Client: The target is holo-[acyl-carrier-protein] synthase from Gammaproteobacteria, with this sequence: MISGIGTDLIYIERIDATWQRFGERFLKRLLSENEYRQFESRGRDVRYLAKRFAAKEAAAKALGVGIGARARLCEIEVLNNPLGKPELSFYGAAADTIREQGIVGSHIALTDESDLAQAFVVFER
The starting binder, a minibinder of 85 residues, is: MSFEEERKYLVSQIGAGWLFLKILIKQQEPAREIQRAARELKEVLDEFGRKQGEDPTANALKRGSDNAVRNADFAEFKRILAELE

A model of the two together, with the target as the first chain:
Amino acid sequence: MISGIGTDLIYIERIDATWQRFGERFLKRLLSENEYRQFESRGRDVRYLAKRFAAKEAAAKALGVGIGARARLCEIEVLNNPLGKPELSFYGAAADTIREQGIVGSHIALTDESDLAQAFVVFER
Amino acid sequence: MSFEEERKYLVSQIGAGWLFLKILIKQQEPAREIQRAARELKEVLDEFGRKQGEDPTANALKRGSDNAVRNADFAEFKRILAELE
Repeated sequence: MISGIGTDLIYIERIDATWQRFGERFLKRLLSENEYRQFESRGRDVRYLAKRFAAKEAAAKALGVGIGARARLCEIEVLNNPLGKPELSFYGAAADTIREQGIVGSHIALTDESDLAQAFVVFER
Repeated sequence: MSFEEERKYLVSQIGAGWLFLKILIKQQEPAREIQRAARELKEVLDEFGRKQGEDPTANALKRGSDNAVRNADFAEFKRILAELE
């Protein structure tokens, strides 16, 4: 049963400007440790960052809490399975929120086009 | 850099500063981190005022930054965030 849906759309340039201005302070708040390593291995691509930001905003909206103390950006992790499909994982307060809501499944789609990155997230319970 | 190009650049920097500050406030980061980001935003807002003139939105952010830096008072920023929700 669908328990939540969220979407987010972000200008890649806004993420780029924020990254260039704040550097590691931004990256460490945006990315999990595993994502940081993947970002590095993919050549520090700003489109990676923009898609992660959109994904995490969309996931937090689908939880109904938004990004905040109950779901921090770095606690919502988006990596890829062997087929390249994006998958969500949750840590810390975000994991607690997932558990409290009885969520048993998650689905995510990511895309970037031209100057935009977009994500859709669906949760099941 | 033309007047228009400079304006676009400074608006982009204000947007970047606000995005980062918004994250820190919403995630309830330590006040010192929020104050640091507020000082950084204030620097861009002061430059914008000097080079591009008065703007109501920039003035509201400047008031918020002044309160945050001086007194760890984040009420103005929280009001702006509430308006966006």
Everything said here about structure and binding is a structural model's computed output: plausible, but not verified by experiment.

Client: The first design makes three edits to the binder together: Ile25Leu in helix 1, and Asp55Glu and Asn67Asp in helix 3. Do they confer improved recognition of the target?

Consultant: Yes, recognition is predicted to improve, so all three edits carry forward into the parent sequence. None of these residues has a steady contact with the target, before or after. Ile25Leu swaps one nonpolar side chain for another, Asp55Glu keeps a negative charge, and Asn67Asp adds one. The contacts don't explain the gain, and because the edits came together, it can't be assigned to any one of them.

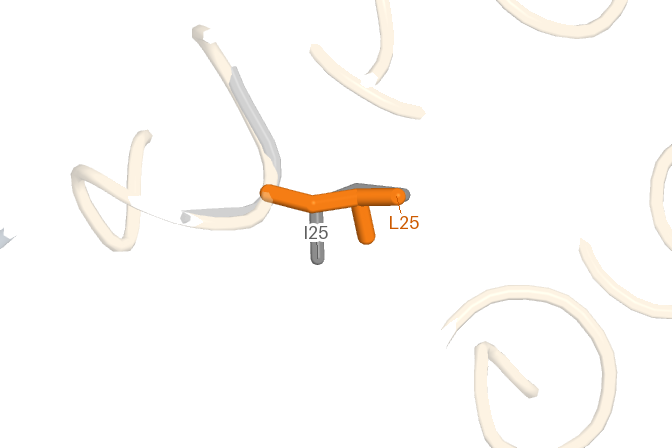
Binder edit Ile25Leu, with the old side chain in gray and the new one in orange; no target residue is close enough to be drawn. Only one of the repeated predictions is pictured each time, with dashes for its possible hydrogen bonds; the text follows the consensus of the predictions, so the two can differ.

Client: Consider Gly15Ala, Leu19Phe and Arg36Lys together, the first two in helix 1 of the binder and the third in helix 2. Do they raise, lower, or preserve binding to the target?

Consultant: They preserve it, by prediction, and the parent sequence stays as it was. The binder's Leu19 rests against the target's Arg14, Thr18 and Phe53. Phe19 keeps those neighbors and adds Ile10, Ile15 and Phe26. Residue 15 only grazes the target's Arg14 either way, and Lys36, like Arg36, is a positive charge lying against the target's Arg25. The wider reach of Phe19 brings no predicted net gain in this combination.

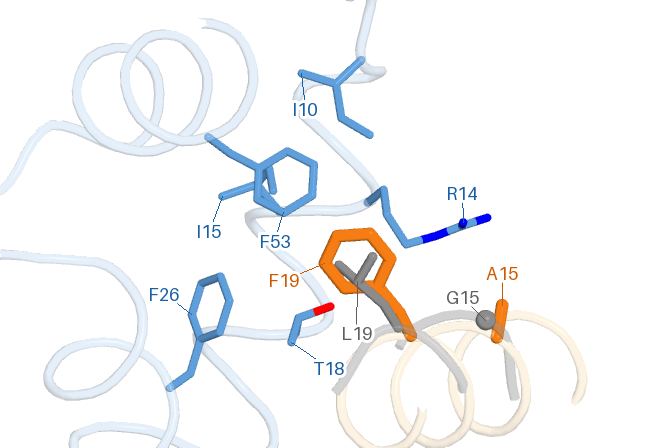
Binder edits Leu19Phe and Gly15Ala, with target residues Ile10, Arg14, Ile15, Thr18, Phe26 and Phe53.

Client: Up, down, or flat: predicted binding after Leu19Phe, Gln27His and Glu29Arg, where residues 19 and 27 are in helix 1 and residue 29 is in the loop after it?

Consultant: Flat, so the parent sequence is kept. Gln27 of the binder lies against the target's Ile67, Gly68 and Arg72. Its backbone hydrogen-bonds to Arg72, and its side chain hydrogen-bonds to the backbone of Leu73. His27 retains both hydrogen bonds, which may be why it is tolerated, and now lies against the target's Arg29, Arg72 and Leu73. Glu29 forms a salt bridge with the target's Arg29; Arg29 in the binder sets two positive charges side by side instead. The binder's Glu33 also loses its salt bridge to that target arginine, yet the total doesn't move.

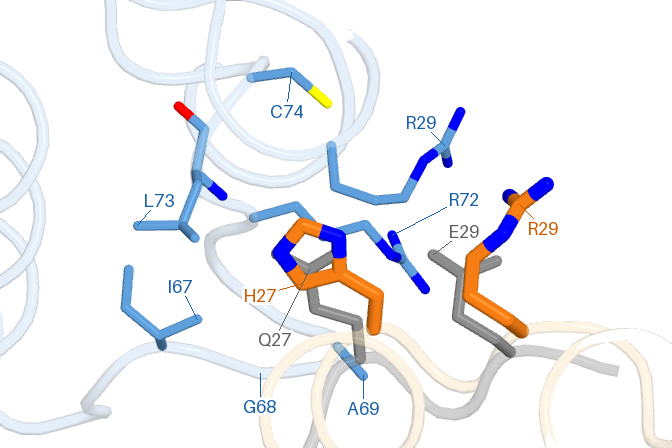
Binder edits Gln27His and Glu29Arg, with target residues Arg29, Ile67, Gly68, Ala69, Arg72, Leu73 and Cys74.

Client: If you can, please tell me: with the Pro56Ser variant, a single edit in helix 3, does the binder become less sticky toward the target?

Consultant: No, it is predicted to become stickier, and Pro56Ser joins the parent sequence. Neither Pro56 nor Ser56 has a steady contact with the target. The one listed change is that the binder's Lys22 no longer sits near the target's Arg14, a like charge. That same change accompanied both of the flat designs above, so it is a weak explanation. The edit gets the credit because it was made alone, but the contacts leave the reason open.

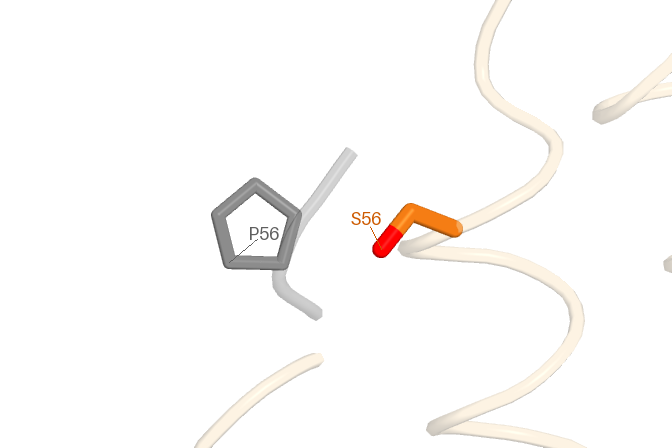
Binder edit Pro56Ser, with the old binder laid onto the new pose; no target residue is close enough to be drawn.

Client: For the variant with Leu19Asn in helix 1, Glu29Lys in the loop and Glu33Asp in helix 2, indicate the direction of any change in binding to the target.

Consultant: Sharply downward: binding is predicted to deteriorate by a large margin, and the parent sequence is retained. In the parent, Leu19 rests against the target's Arg14, Thr18 and Phe53, Glu29 pairs with the target's Arg29, and Glu33 only brushes Arg25 and Arg29. The variant's placement on the target is too uncertain for its new contacts to be read. A likely factor is that Asn19 is polar where a nonpolar side chain had been, while Lys29 reverses a charge that suited Arg29. The three edits aren't separated, so neither can be singled out.

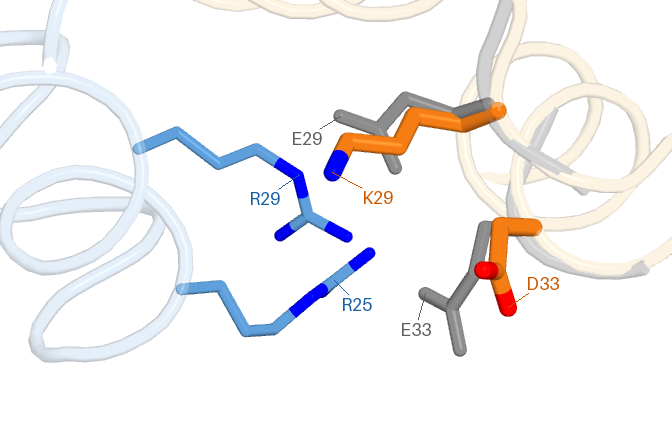
Binder edits Glu33Asp and Glu29Lys, with the variant laid onto the earlier design's pose and target residues Arg25 and Arg29.

Client: Would swapping the parent sequence for the Gln27Leu variant, a lone edit in helix 1, improve our hit against the target?

Consultant: No, a large setback is predicted, and Gln27 stays. Leu27 keeps the backbone hydrogen bond to the target's Arg72 but loses the side-chain hydrogen bond to the backbone of Leu73, along with the contacts to Ile67 and Gly68. Elsewhere, the binder's Lys26 gains a salt bridge with the target's Glu57, and Ile23 reaches Phe53, but these don't make up for the loss. The likely reason is that leucine's side chain can't form hydrogen bonds. His27, which keeps that bond, appeared in a design that held level.

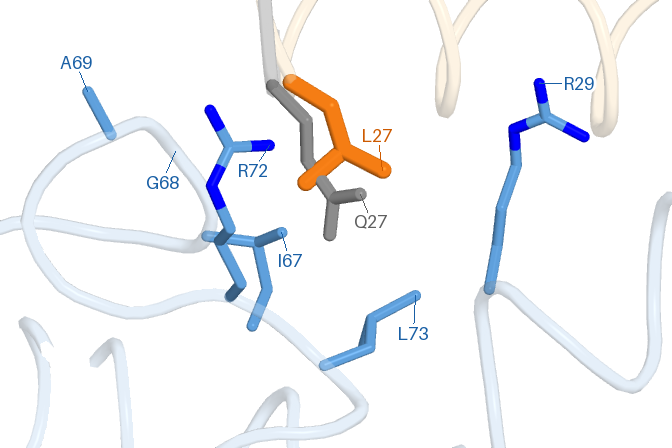
Binder edit Gln27Leu, with target residues Arg29, Ile67, Gly68, Ala69, Arg72 and Leu73.

Client: Do Ser12Phe and Gln27Ala in helix 1, with Glu33Tyr in helix 2, confer improved recognition of the target?

Consultant: No, recognition is predicted to worsen greatly, and the parent sequence is unchanged. Ala27 is left with only its backbone hydrogen bond to the target's Arg72; everything the glutamine side chain did is gone. Phe12 now lies against the target's Glu13, which Ser12 merely grazed, and Tyr33 has only a light touch on Arg29. The loss at residue 27 resembles that of Gln27Leu and probably contributes, though the other two edits could as well.

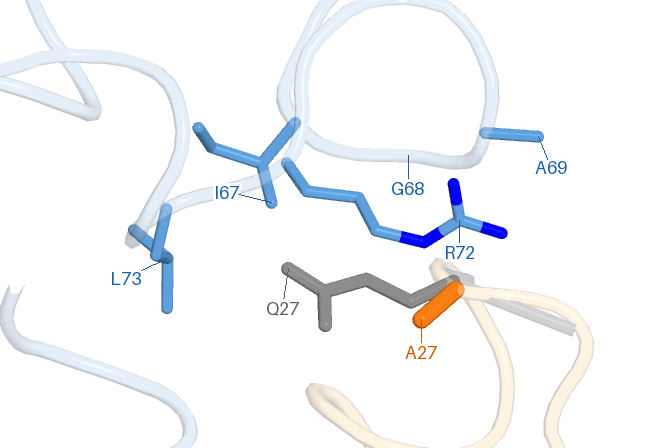
Binder edit Gln27Ala, with target residues Ile67, Gly68, Ala69, Arg72 and Leu73.

Client: Consider Leu19Phe in helix 1, this time alone. Does it raise, lower, or preserve binding to the target?

Consultant: It is predicted to preserve it, so Leu19 remains in the parent sequence. Phe19 again holds the target's Arg14, Thr18 and Phe53 and adds Ile10, Ile15 and Phe26. Both side chains are large and nonpolar, which probably explains why this mostly nonpolar pocket accepts either. The extra contacts aren't predicted to buy anything.

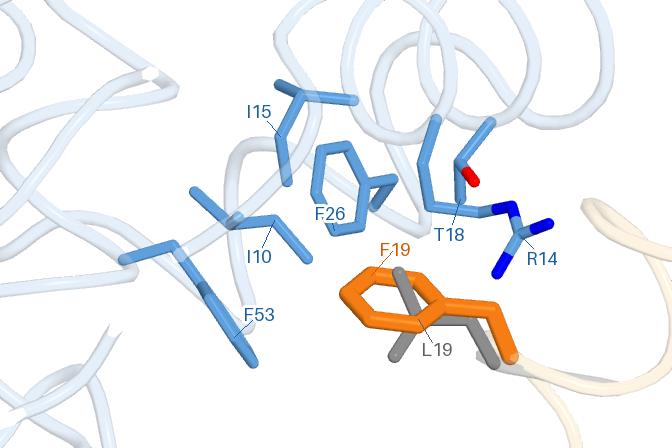
Binder edit Leu19Phe, with target residues Ile10, Arg14, Ile15, Thr18, Phe26 and Phe53.

Client: Up, down, or flat: predicted binding after Ala60Arg, in helix 3?

Consultant: Flat, and Ala60 is kept. Neither side chain has a steady contact with the target, which fits the lack of change. The binder's Ser12 picks up a hydrogen bond to the target's Glu13, with no visible benefit.

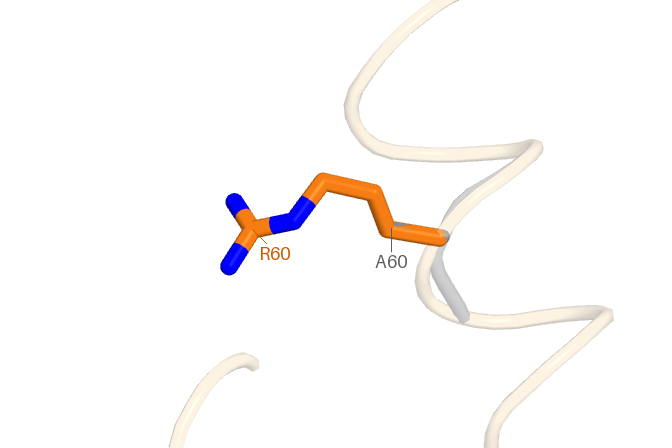
Binder edit Ala60Arg; no target residue is close enough to be drawn.

Client: With the Phe20Val variant, a single edit in helix 1, does the binder become less sticky toward the target?

Consultant: Yes, much less sticky, according to the prediction, so the parent sequence keeps Phe20. That phenylalanine lies against the target's Phe22, Arg25, Phe26 and Arg29. Val20 holds only Phe22, and the neighboring Ile23 of the binder also loses Phe26. Glu29 gains a salt bridge with the target's Arg72, but it doesn't compensate. Valine is nonpolar too, so the likely problem is size: it is too small to fill the space.

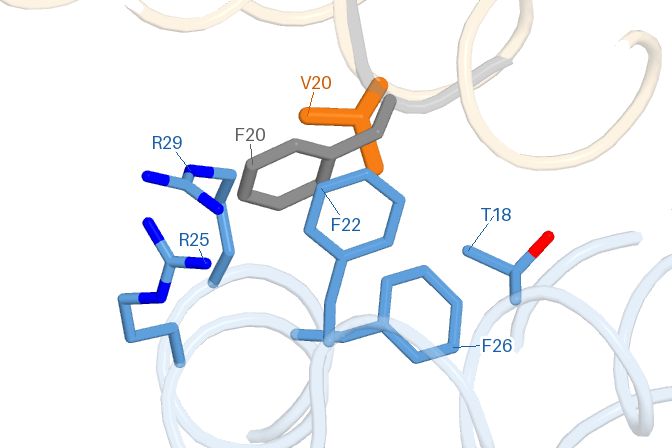
Binder edit Phe20Val, with target residues Thr18, Phe22, Arg25, Phe26 and Arg29.

Client: For the variant with Phe20His and Ile23Leu in helix 1 and Arg36Pro in helix 2, indicate the direction of any change in binding to the target.

Consultant: Downward: binding is predicted to deteriorate, and none of the three edits is adopted. Like Val20, His20 keeps only the target's Phe22. Leu23 still meets Leu73 but exchanges Phe26 for Phe53. Pro36 has no steady contact, and the binder's Glu40 loses its salt bridge with the target's Arg25. The smaller, more polar ring at residue 20 is a plausible cause, but the shares of the three edits can't be told apart.

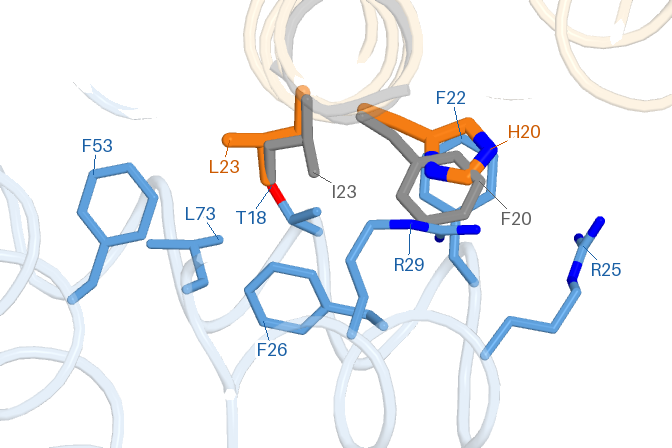
Binder edits Ile23Leu and Phe20His, with target residues Thr18, Phe22, Arg25, Phe26, Arg29, Phe53 and Leu73.

Client: Would swapping the parent sequence for the Ala37Lys variant, one edit in helix 2, improve our hit against the target?

Consultant: No, it's predicted to be a major setback, and Ala37 stays. The alanine just grazes the target's Arg25. Lys37 lies against Phe22 but brings a positive charge close to Arg25. Around it, the binder's Arg36 loses its contact with Arg25, and Glu40 loses its salt bridge to the same residue. Repulsion between like charges probably contributes.

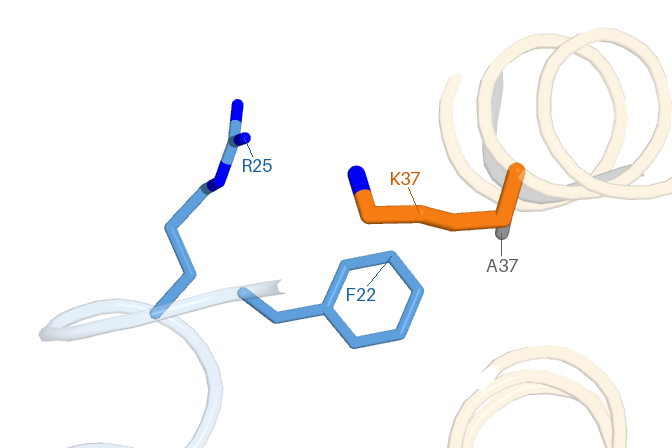
Binder edit Ala37Lys, with target residues Phe22 and Arg25.

Client: Does Gln28Arg, in the loop after helix 1, confer improved recognition of the target?

Consultant: No; recognition is predicted to be unaffected, and the parent sequence keeps Gln28. Both side chains rest against the target's Ala69, consistent with the level result. Ser12 of the binder gains a hydrogen bond to the target's Glu13, as it did with Ala60Arg, again without a predicted gain.

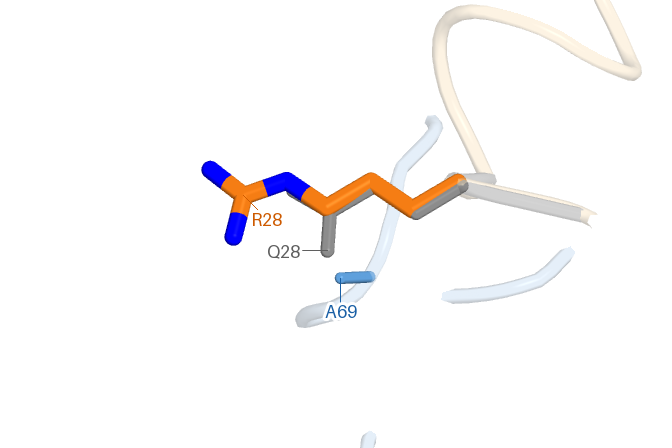
Binder edit Gln28Arg, with target residue Ala69.

Client: Consider Ala16Met, a single edit in helix 1. Does it raise, lower, or preserve binding to the target?

Consultant: It lowers it, and by a large amount in the prediction, so Ala16 remains. The alanine sits against the target's Ala17 and Thr18. Met16 keeps both and adds Arg21, so on contacts alone it looks like a gain. The likely trouble is bulk: a long side chain where the two surfaces have room for a small one.

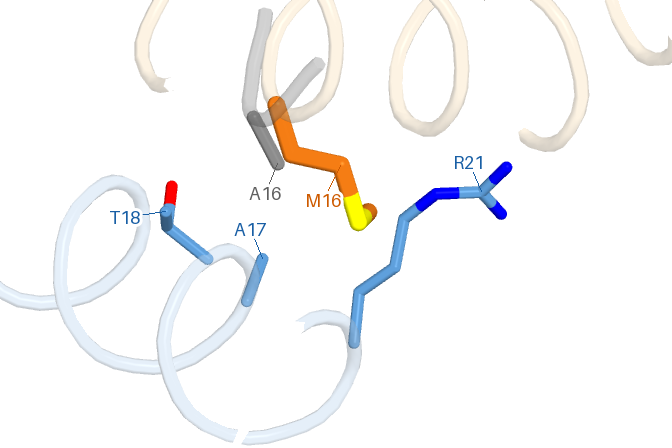
Binder edit Ala16Met, with target residues Ala17, Thr18 and Arg21.

Client: Up, down, or flat: predicted binding after Gly15Gln, Ala16Gln and Lys26Phe, all in helix 1?

Consultant: Down, and steeply, so the parent sequence stands. Gln16 meets the target's Ala17, Thr18 and Arg21, just as Met16 did. Phe26 lies against Ala60, Ile67 and Leu73, where Lys26 had only light contacts, but the binder's Gln27 loses Ile67 and Gly68. Residue 15 still just grazes Arg14. Bulk at residue 16 may again be part of the cause, though this design can't separate it from the other edits.

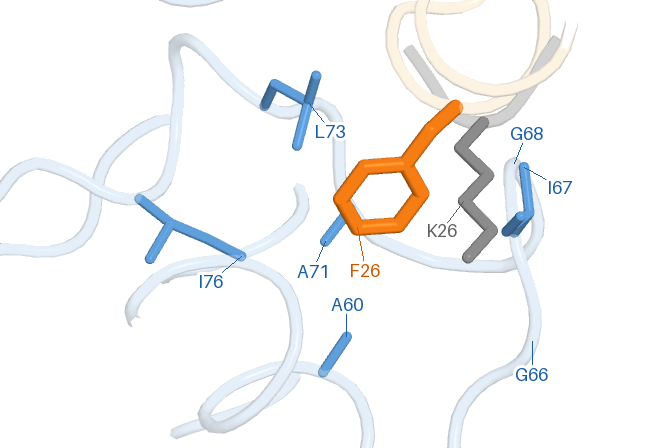
Binder edit Lys26Phe, with the old binder laid onto the new pose and target residues Ala60, Gly66, Ile67, Gly68, Ala71, Leu73 and Ile76.

Client: With the Gln28Tyr variant, a lone edit in the loop, does the binder become less sticky toward the target?

Consultant: Yes, less sticky, by prediction, and Gln28 is kept. Tyr28 rests against the target's Ala69, as Gln28 and Arg28 do, and the binder's Glu29 gains contact with the target's Arg29. Nothing in the contacts accounts for the drop. Tyrosine's bulky aromatic ring may suit this spot less well than a flexible chain, but that is only a guess.

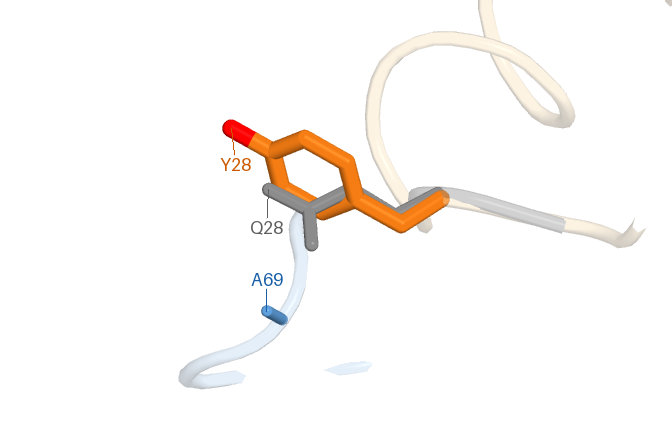
Binder edit Gln28Tyr, with target residue Ala69.

Client: For the variant with Leu24Ala in helix 1, Glu29Asp in the loop and Arg32Lys in helix 2, indicate the direction of any change in binding to the target.

Consultant: Downward: binding is predicted to deteriorate, and the parent sequence is unchanged. Leu24 lies against the target's Arg29, while Ala24 only brushes it. Asp29 preserves the salt bridge with that arginine, and residue 32 has no steady contact in either form. The binder's Ile23 also moves from Phe26 to Arg29. The smaller side chain at residue 24 is a reasonable suspect, but it wasn't tested alone.

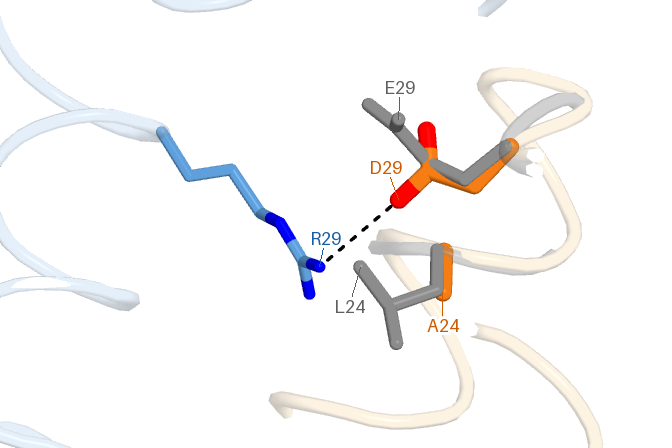
Binder edits Glu29Asp and Leu24Ala, with target residue Arg29.

Client: Would swapping the parent sequence for the Arg36Glu variant, a single edit in helix 2, improve our hit against the target?

Consultant: No, it's predicted to be a lateral change, so Arg36 stays. Arg36 lies against the target's Arg25 despite their like charges. Glu36 removes that clash but only grazes Arg25, and the binder's Glu29 loses its salt bridge with the target's Arg29. These changes may offset one another.

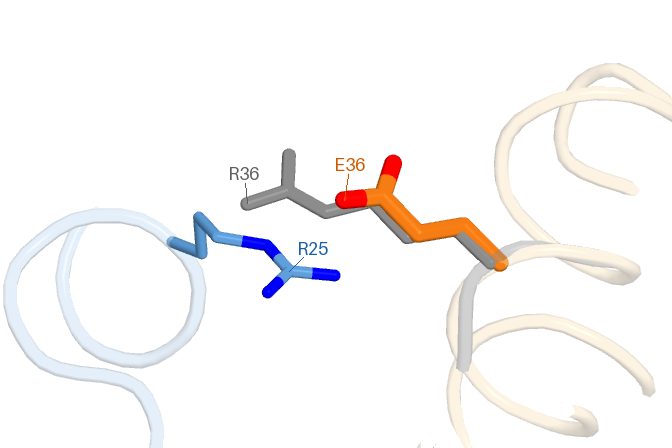
Binder edit Arg36Glu, with target residue Arg25.

Client: Which design is the overall best, then?

Consultant: The one that added Pro56Ser to Ile25Leu, Asp55Glu and Asn67Asp. It is predicted to bind better than the starting design, with this sequence: MSFEEERKYLVSQIGAGWLFLKILLKQQEPAREIQRAARELKEVLDEFGRKQGEESTANALKRGSDDAVRNADFAEFKRILAELE

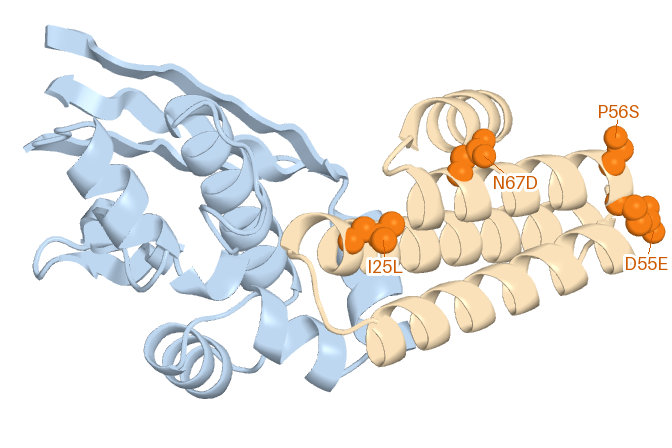
The whole final complex, with the target in pale blue, the binder in pale orange, and the side chains that differ from the start as orange spheres.

Client: What does this target want from a binder?

Consultant: The predictions favor a helix that lays a few well-sized side chains along the target's nonpolar patches, with negative charge near its arginines. Residue 20 needs a large, nonpolar aromatic: valine alone cost a great deal, and histidine was in a losing combination. Residue 27 needs a side chain that can hydrogen-bond to the backbone of the target's Leu73. Glutamine does so, histidine held level in company, and leucine alone fell far. Residue 16 should stay small, since methionine alone did badly and glutamine was part of another steep loss.

Residue 19 accepts leucine or phenylalanine; asparagine appeared only in a failing combination. Residue 37 should not be lysine, so near the target's Arg25. Residue 28 tolerates glutamine or arginine better than tyrosine.

Charge calls for more caution. Glu29 and Glu40 pair with the target's Arg29 and Arg25, but Glu40 was never edited, and losing the Glu29 pairing did not always lower predicted binding. Residue 36 took arginine or glutamate equally well. Finally, both predicted gains came from residues without steady target contacts, so positions away from the interface deserve attention too, even when the contacts can't say why.